The target is an HTH cro/C1-type domain-containing protein from Flavobacteriales.

Target sequence: MKECGNSIRQIRRNKDLTQEYMALELGISQKAYSDLENCKVKMNMTTLLKVADILEISPSEICSLSGNCTNDMQQKHESLLDYLKQNNIQVPDEYL

Starting minibinder: GIDELIAELDEFIEREDRLIDEVKEFDPELSRMYADFLNFIKNLARFVKENKDEPSMVMLARVLISNLSEDIDYLEEVLAFMREKKARNQ

Structure prediction before any mutation:
């Protein structure tokens, strides 16, 4: 969660863009944008796609860099494995 | 029952499979990431089908459907955004 905002901040700074610029492009306040980068609020899909577009990066690049966005494939995979373990569902390794 | 859940699971798998293919035009890496995860889901779905008598398979099927539903919602938004962007740039 927090690391998604950190990755976005690093990319923004590397491109010499201000939080004010990002907020203007997104149509939100600078405070609201700062809260997104600091992981104070959950970034929805639409906002993620707009941020990626402004930063000229693909959604896959954001997910690859952070690993902590809501669409983190590693987290999704681990959540299913945890579910199996917590519920004592014995799945042979050949299905994993 | 479990047979109805399995039919629903198969429908969601087919739907996500199609979306993954459509995304490939715009973001091949995202397509590959979701295809890899879908393969994992397909393996667990096969386990459900082979173990229908186990009571826990009902809830596993539902968890798999929930995961697929989240993926479908996300991929549909990506496609809509990318298609709108492409239309605007022409």
């Amino acid at each position: 969660m927090k690391e998604c905002g950190n990755s976005i901040r690093q990319i923004r700074r590397n491109k010499d863009l201000t939080q004010e610029y990002m907020a203007l492009e997104l149509g939100i306040s600078q405070k609201a944008y700062s809260d997104l980068e600091n992981c104070k609020v959950k970034m929805n899909m639409t906002t993620l796609l707009k941020v990626a577009d402004i930063l000229e990066i693909s959604p896959s690049e954001i997910c690859s860099l952070s690993g902590n966005c809501t669409n983190d494939m590693q987290q999704k995979h681990e959540s299913l494995l945890d579910y199996l373990k917590q519920n004592n569902i014995q799945v042979p390794d050949e299905y994993l | 029952g479990i047979d109805e859940l399995i039919a629903e699971l198969d429908e969601f798998i087919e739907r996500e499979d199609r979306l993954i293919d459509e995304v490939k035009e715009f973001d091949p890496e995202l397509s590959r990431m979701y295809a890899d995860f879908l393969n994992f889901i397909k393996n667990l779905a096969r386990f459900v089908k082979e173990n229908k008598d186990e009571p826990s398979m009902v809830m596993l099927a539902r968890v798999l459907i929930s995961n697929l539903s989240e993926d479908i919602d996300y991929l549909e938004e990506v496609l809509a955004f990318m298609r709108e962007k492409k239309a605007r740039n022409q």

All structures and binding outcomes here are computed from modeled complexes, not measured.

Do threonine in place of Ser56 and asparagine in place of Val78 leave predicted binding unchanged? In the starting binder, our reference, these helix 3 residues touch target Ile89 and Leu49, respectively.

Result: Yes, essentially, so the reference stays. Thr56 keeps its partner, while Asn78 shifts to target Pro59, perhaps trading one modest contact for another.

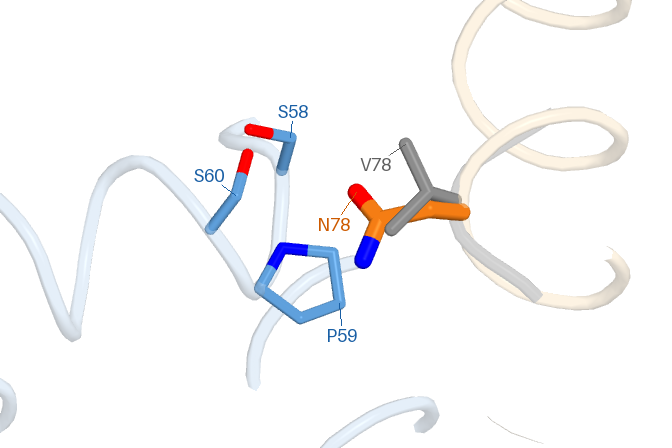
Asparagine in place of Val78 near target Ser58, Pro59 and Ser60, with the old binder overlaid on the new pose (old side chain gray, new orange, target blue). These views use one predicted model apiece and draw its polar contacts as dashes; some don't hold up in repeat predictions, and the text doesn't count them.

What is the expected effect of methionine in place of Asn67 and histidine in place of Phe81? Both are in helix 3, Asn67 against target Leu80 and Phe81 against Leu49, Lys50 and Asp53.

Result: Little is expected to change, and neither is kept. Met67 additionally reaches target Lys76. His81 loses Lys50 but hydrogen-bonds to the Leu49 backbone, which may compensate.

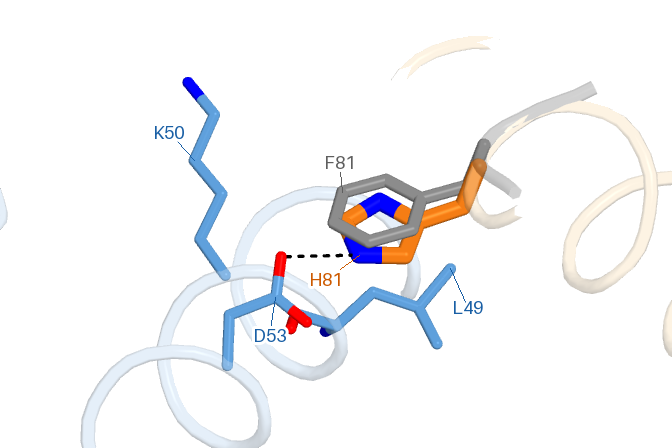
Histidine in place of Phe81, with target Leu49, Lys50 and Asp53.

Would skipping valine in place of Ile41, phenylalanine in place of Glu50 and glutamine in place of Glu77 mean missing a better binder? In helix 2, Ile41 grazes target Leu80 and Glu50 hydrogen-bonds to Tyr95; in helix 3, Glu77 touches Met45.

Result: No, predicted binding is similar, so the reference stands. Val41 loses contact, Phe50 meets target Tyr95 without the hydrogen bond, and Gln77 stays on Met45. Ring packing may offset the lost bond.

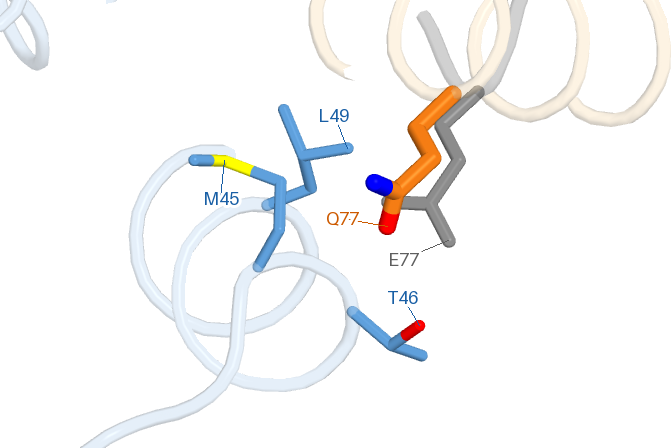
Glutamine in place of Glu77, with target Met45, Thr46 and Leu49.

Do aspartate in place of Tyr74 and isoleucine in place of Glu77 leave binding unchanged? Both helix 3 residues rest on target Met45, and Tyr74 also meets Asn71.

Result: No, predicted binding rises greatly, and this mutant becomes the reference. Both new residues touch target Met45, now joined by binder Val78. Isoleucine plausibly suits methionine better than a charged group does, and shrinking position 74 may let the helix settle, though their contributions cannot be separated.

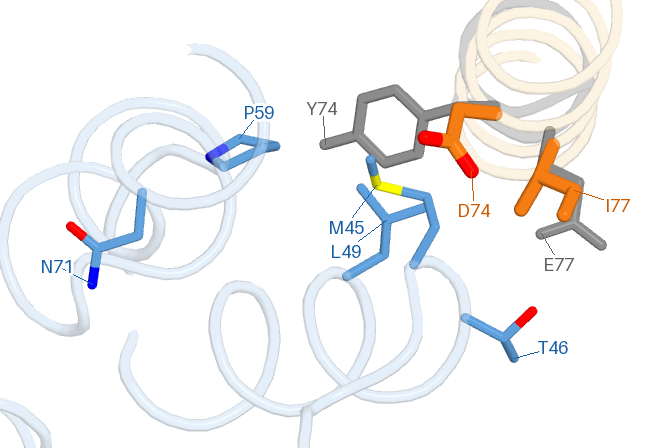
Aspartate in place of Tyr74 and isoleucine in place of Glu77, with target Met45, Leu49 and Asn71.

What should we expect from glutamate in place of Asp27, phenylalanine in place of Tyr34 and phenylalanine in place of Met82? Loop residue Asp27 hydrogen-bonds to target Ser60, Tyr34 in helix 2 touches Met73, and Met82 in helix 3 touches Pro59.

Result: Binding is expected to improve, making this the new reference. Glu27 hydrogen-bonds to target Ser58 and lies against Pro59, Phe34 adds Asn71, and Phe82 adds Leu49. Fuller nonpolar coverage may help, but no mutation earns the credit alone.

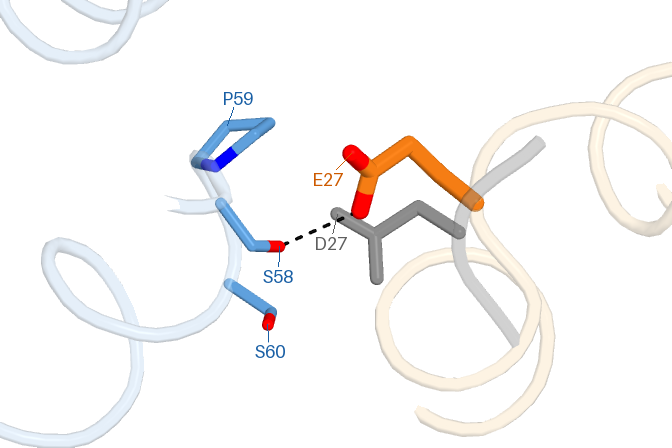
Glutamate in place of Asp27, with target Ser58, Pro59 and Ser60.

Would dropping the mutant with phenylalanine in place of Leu30 and asparagine in place of Gln90 forfeit a better binder? Leu30, in helix 2, touches target Ser60; the binder's terminal Gln90 has no lasting contact.

Result: No, drop it; predicted binding declines. Asn90 remains free. Phe30 adds target Met45, Pro59 and Asn71, but binder Phe82 loses Leu49, suggesting that the ring crowds its neighbors.

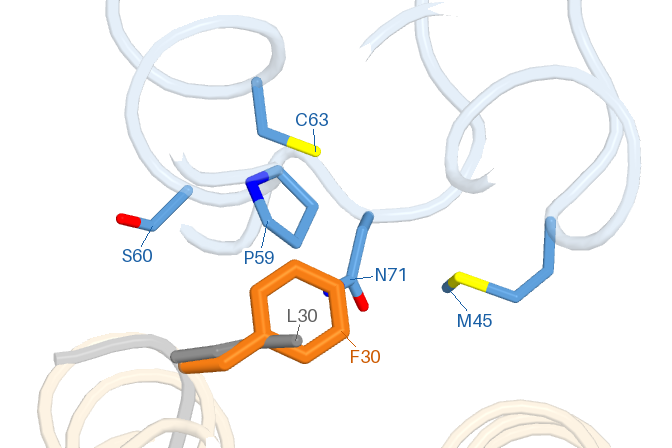
Phenylalanine in place of Leu30, with target Met45, Pro59, Ser60 and Asn71.

Do tyrosine in place of Phe26 and phenylalanine in place of Leu30 leave binding unchanged? Phe26, in helix 1, has no steady partner, while Leu30 meets target Ser60.

Result: No, predicted binding falls, and the reference remains. Tyr26 makes no lasting contact. Phe30 spreads over target Met45, Pro59, Ser60 and Cys63, and binder Phe82 again loses Leu49, casting suspicion on the shared mutation.

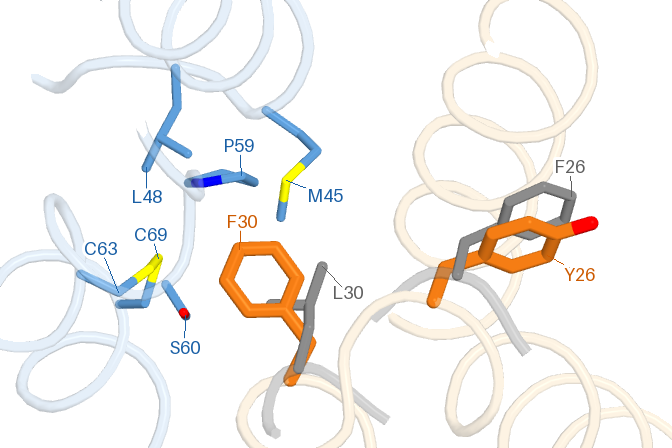
Tyrosine in place of Phe26 and phenylalanine in place of Leu30, with target Met45, Pro59, Ser60 and Cys63.

What is the expected effect of phenylalanine in place of Leu30 with alanine in place of Val78? Leu30 touches target Ser60, and Val78 covers Met45 and Leu49.

Result: Binding is expected to stay about level, so neither is adopted. Phe30 again reaches target Met45, Pro59 and Cys63, while Ala78 only brushes Leu49. Binder Phe82 keeps its contacts, so alanine may make room for the ring.

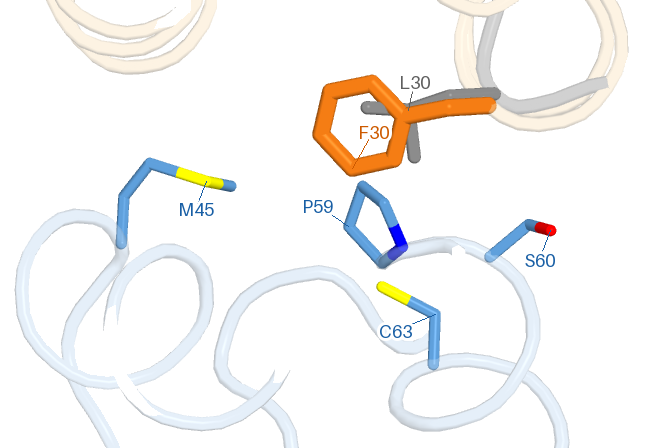
Phenylalanine in place of Leu30, with target Met45, Pro59, Ser60 and Cys63.

Would we miss a better binder by skipping phenylalanine in place of Leu30, threonine in place of Asn67 and alanine in place of Val78? The old residues meet target Ser60, Lys76 and Leu80 (faintly), and Met45 and Leu49, respectively.

Result: No, predicted binding is about the same, and the reference holds. Phe30 sits as before, Ala78 touches target Leu49, and Thr67 loses contact. Position 67 apparently contributes little.

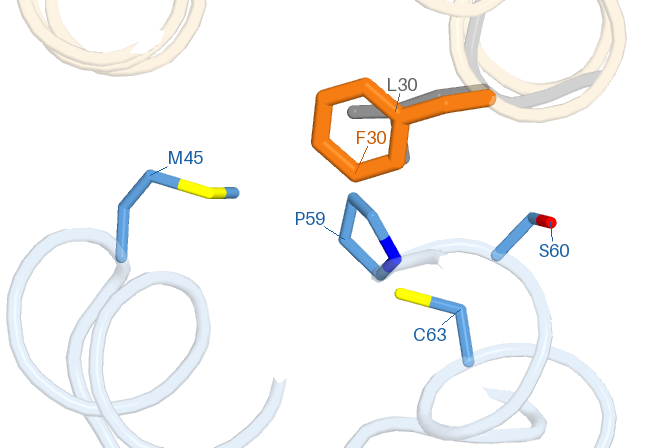
Phenylalanine in place of Leu30 in this mutant, beside target Met45, Pro59, Ser60 and Cys63.

Do glycine in place of Met59 and glutamate in place of Asp73 leave binding unchanged? In helix 3, Met59 skims target Tyr83 and Asp73 has no regular partner.

Result: Yes, predicted binding is much the same; neither carries forward. The Gly59 backbone hydrogen-bonds to target Tyr83 and Glu73 stays unengaged, so both positions seem peripheral.

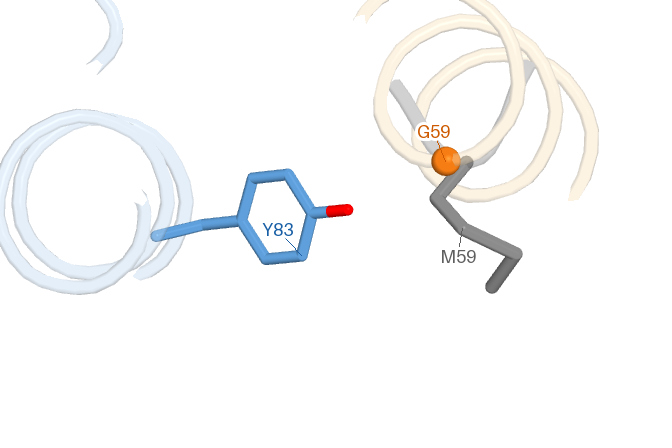
Glycine in place of Met59, with target Tyr83.

What should we expect from leucine in place of Glu29, lysine in place of Phe34 and histidine in place of Phe40? Along helix 2, Glu29 touches target Ser60, Phe34 meets Asn71 and Met73, and Phe40 nestles among His77, Leu80, Leu81 and Leu96.

Result: Binding is expected to diminish sharply, and the mutant is discarded. It cannot be placed reliably on the target, so its contacts are unknown. Putting charged or polar groups where two phenylalanines meet largely greasy surfaces is a plausible cause.

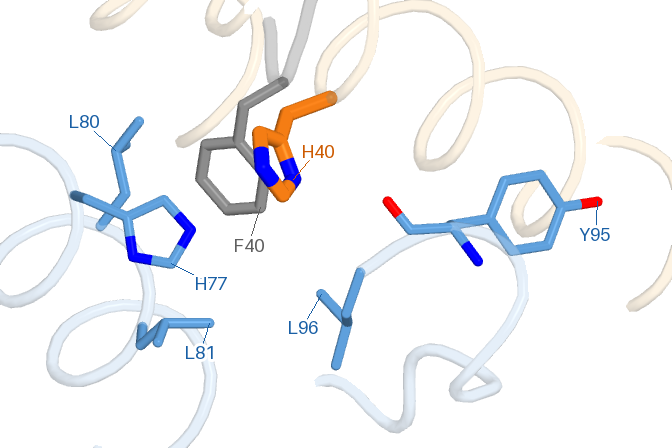
Histidine in place of Phe40, overlaid on the reference pose, with target His77, Leu80, Leu81 and Leu96.

Would omitting phenylalanine in place of Leu30 with glycine in place of Asn43 cost us a better binder? These helix 2 residues touch target Ser60 and Tyr95, respectively.

Result: No, omit it; predicted binding weakens. Gly43 hardly reaches target Tyr95, and glycine can destabilize helices. Phe30 extends to Met45, Pro59, Cys63 and Cys69, but binder Val78 loses Leu49, again consistent with crowding.

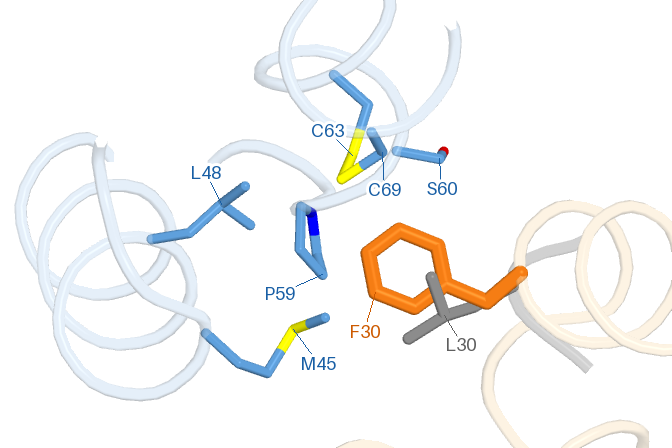
Phenylalanine in place of Leu30, with target Met45, Pro59, Cys63 and Cys69.

Do aspartate in place of Glu27, tyrosine in place of Met33 and tyrosine in place of Phe47 leave binding unchanged? Glu27 meets target Ser58 and Pro59; in helix 2, Met33 touches Ser60 and Cys63, and Phe47 touches Val91, Pro92 and Tyr95.

Result: No, predicted binding drops, so the reference stays. Asp27 loses target Pro59, and Tyr33 moves to Met73, which binder Phe34 loses. Tyr47 gains a hydrogen bond to the target's Gln90 backbone, but disturbed packing elsewhere may outweigh it.

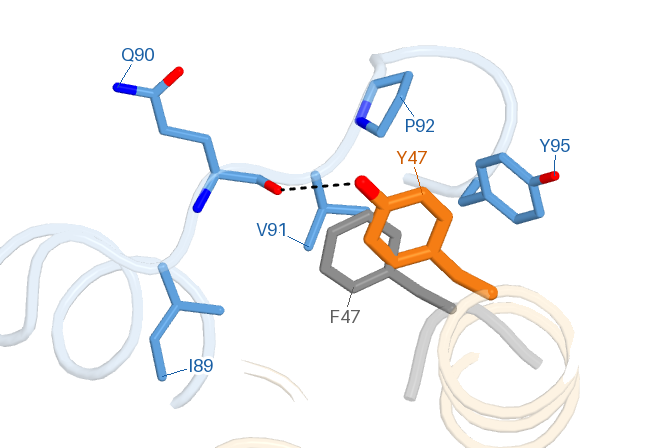
Tyrosine in place of Phe47, with target Gln90, Val91, Pro92 and Tyr95.

What is the expected effect of alanine in place of Glu70, methionine in place of Ile77 and threonine in place of Val78? In helix 3, Glu70 brushes target Lys76, Ile77 touches Met45, and Val78 touches Met45 and Leu49.

Result: Binding is expected to weaken, and none is kept. Ala70 loses contact, Met77 stays on target Met45, and Thr78 retains only Leu49. A looser, more polar cover for Met45 may be responsible.

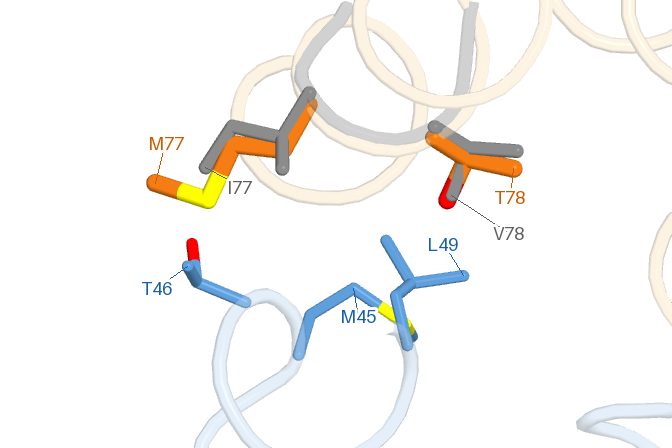
Methionine in place of Ile77 and threonine in place of Val78, with target Met45, Thr46 and Leu49.

Would passing over proline in place of Asp71 and leucine in place of Lys85 mean missing a better binder? These helix 3 residues form salt bridges with target Lys76 and Asp53, respectively.

Result: No, predicted binding declines, and the reference stands. Pro71 merely touches target Lys76, and Leu85 disengages. Losing both charge pairs probably hurts, and proline may also distort the helix.

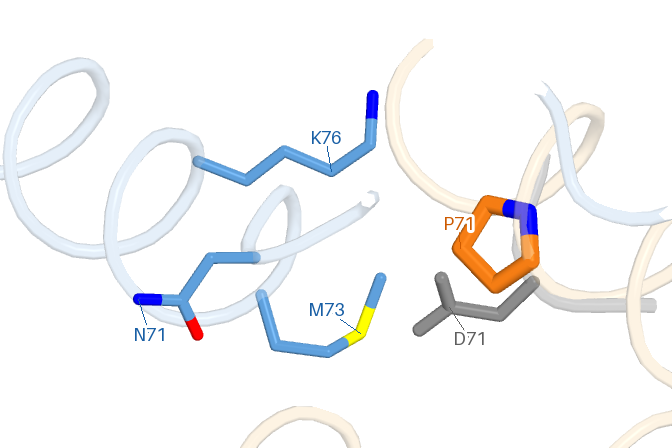
Proline in place of Asp71, with target Asn71, Met73 and Lys76.

Do threonine in place of Val63 and serine in place of Phe81 leave binding unchanged? In helix 3, Val63 rests on target Tyr83, and Phe81 on Leu49 and Asp53.

Result: No, predicted binding goes down; neither is retained. Thr63 hydrogen-bonds to target Tyr83, but Ser81 scarcely reaches Leu49, which binder Phe82 also loses. Since histidine was tolerated at 81, side-chain size may matter there.

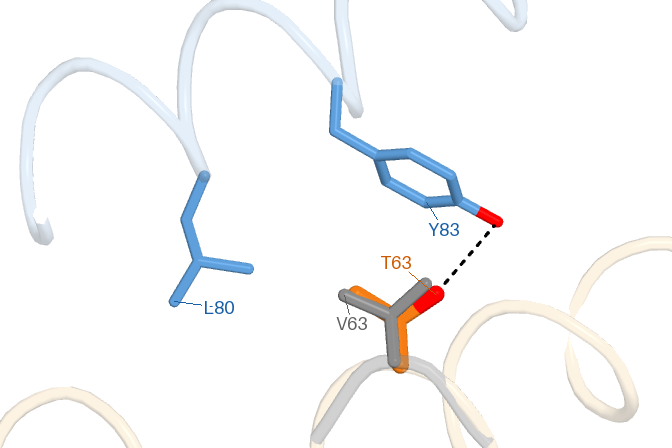
Threonine in place of Val63, with target Leu80 and Tyr83.

What should we expect from lysine in place of Glu50, glutamine in place of Asn67 and leucine in place of Asp71? Glu50 hydrogen-bonds to target Tyr95, Asn67 grazes Lys76 and Leu80, and Asp71 pairs with Lys76.

Result: Binding is expected to diminish, leaving the reference in place. Lys50 only skims target Tyr95, while Gln67 and Leu71 lose contact. Both mutants lacking Asp71 fare worse, suggesting its salt bridge matters, though neither isolates it.

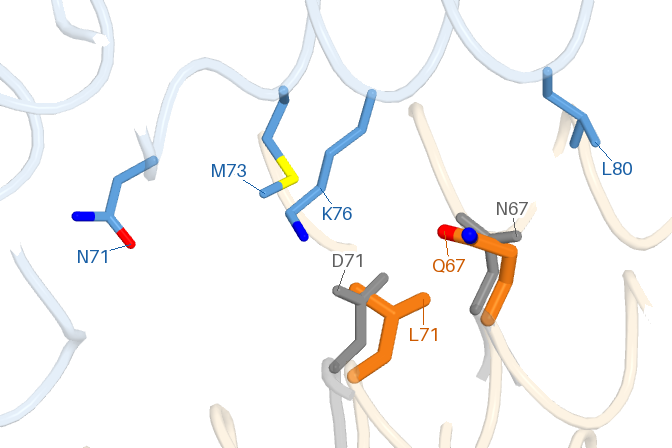
Glutamine in place of Asn67 and leucine in place of Asp71, with target Lys76 and Leu80.

The best design is the fifth mutant, which carries Glu27, Phe34, Asp74, Ile77 and Phe82. It has a confidently modeled interface and is predicted to bind far better than the start.

Final sequence: GIDELIAELDEFIEREDRLIDEVKEFEPELSRMFADFLNFIKNLARFVKENKDEPSMVMLARVLISNLSEDIDDLEIVLAFFREKKARNQ

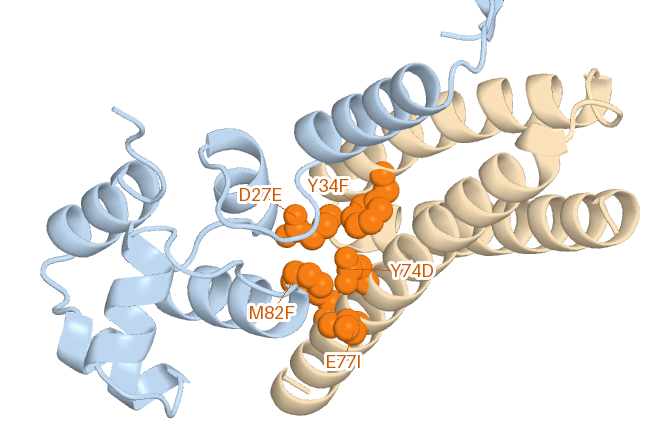
The final complex, with the target pale blue, the binder pale orange and changed side chains as orange spheres.

The predictions favor nonpolar coverage of target Met45, Leu49 and Pro59 by binder Ile77, Val78, Phe81 and Phe82, with the small Asp74 alongside, hydrogen-bonding to target Asn71. They also favor keeping helix 2's phenylalanines: 34 and 37 around target Met73, 40 among the leucines, and 47 against Val91, Pro92 and Tyr95. Polar residues complete the modeled fit, with binder Glu27 bonding to target Ser58, Asp71 pairing with Lys76, and Lys85 with Asp53.

Although these lessons come from combined mutations, the predictions argue against polar replacements at binder positions 34 and 40, a tiny side chain at 81, removing the salt bridges, and phenylalanine at 30 unless position 78 shrinks.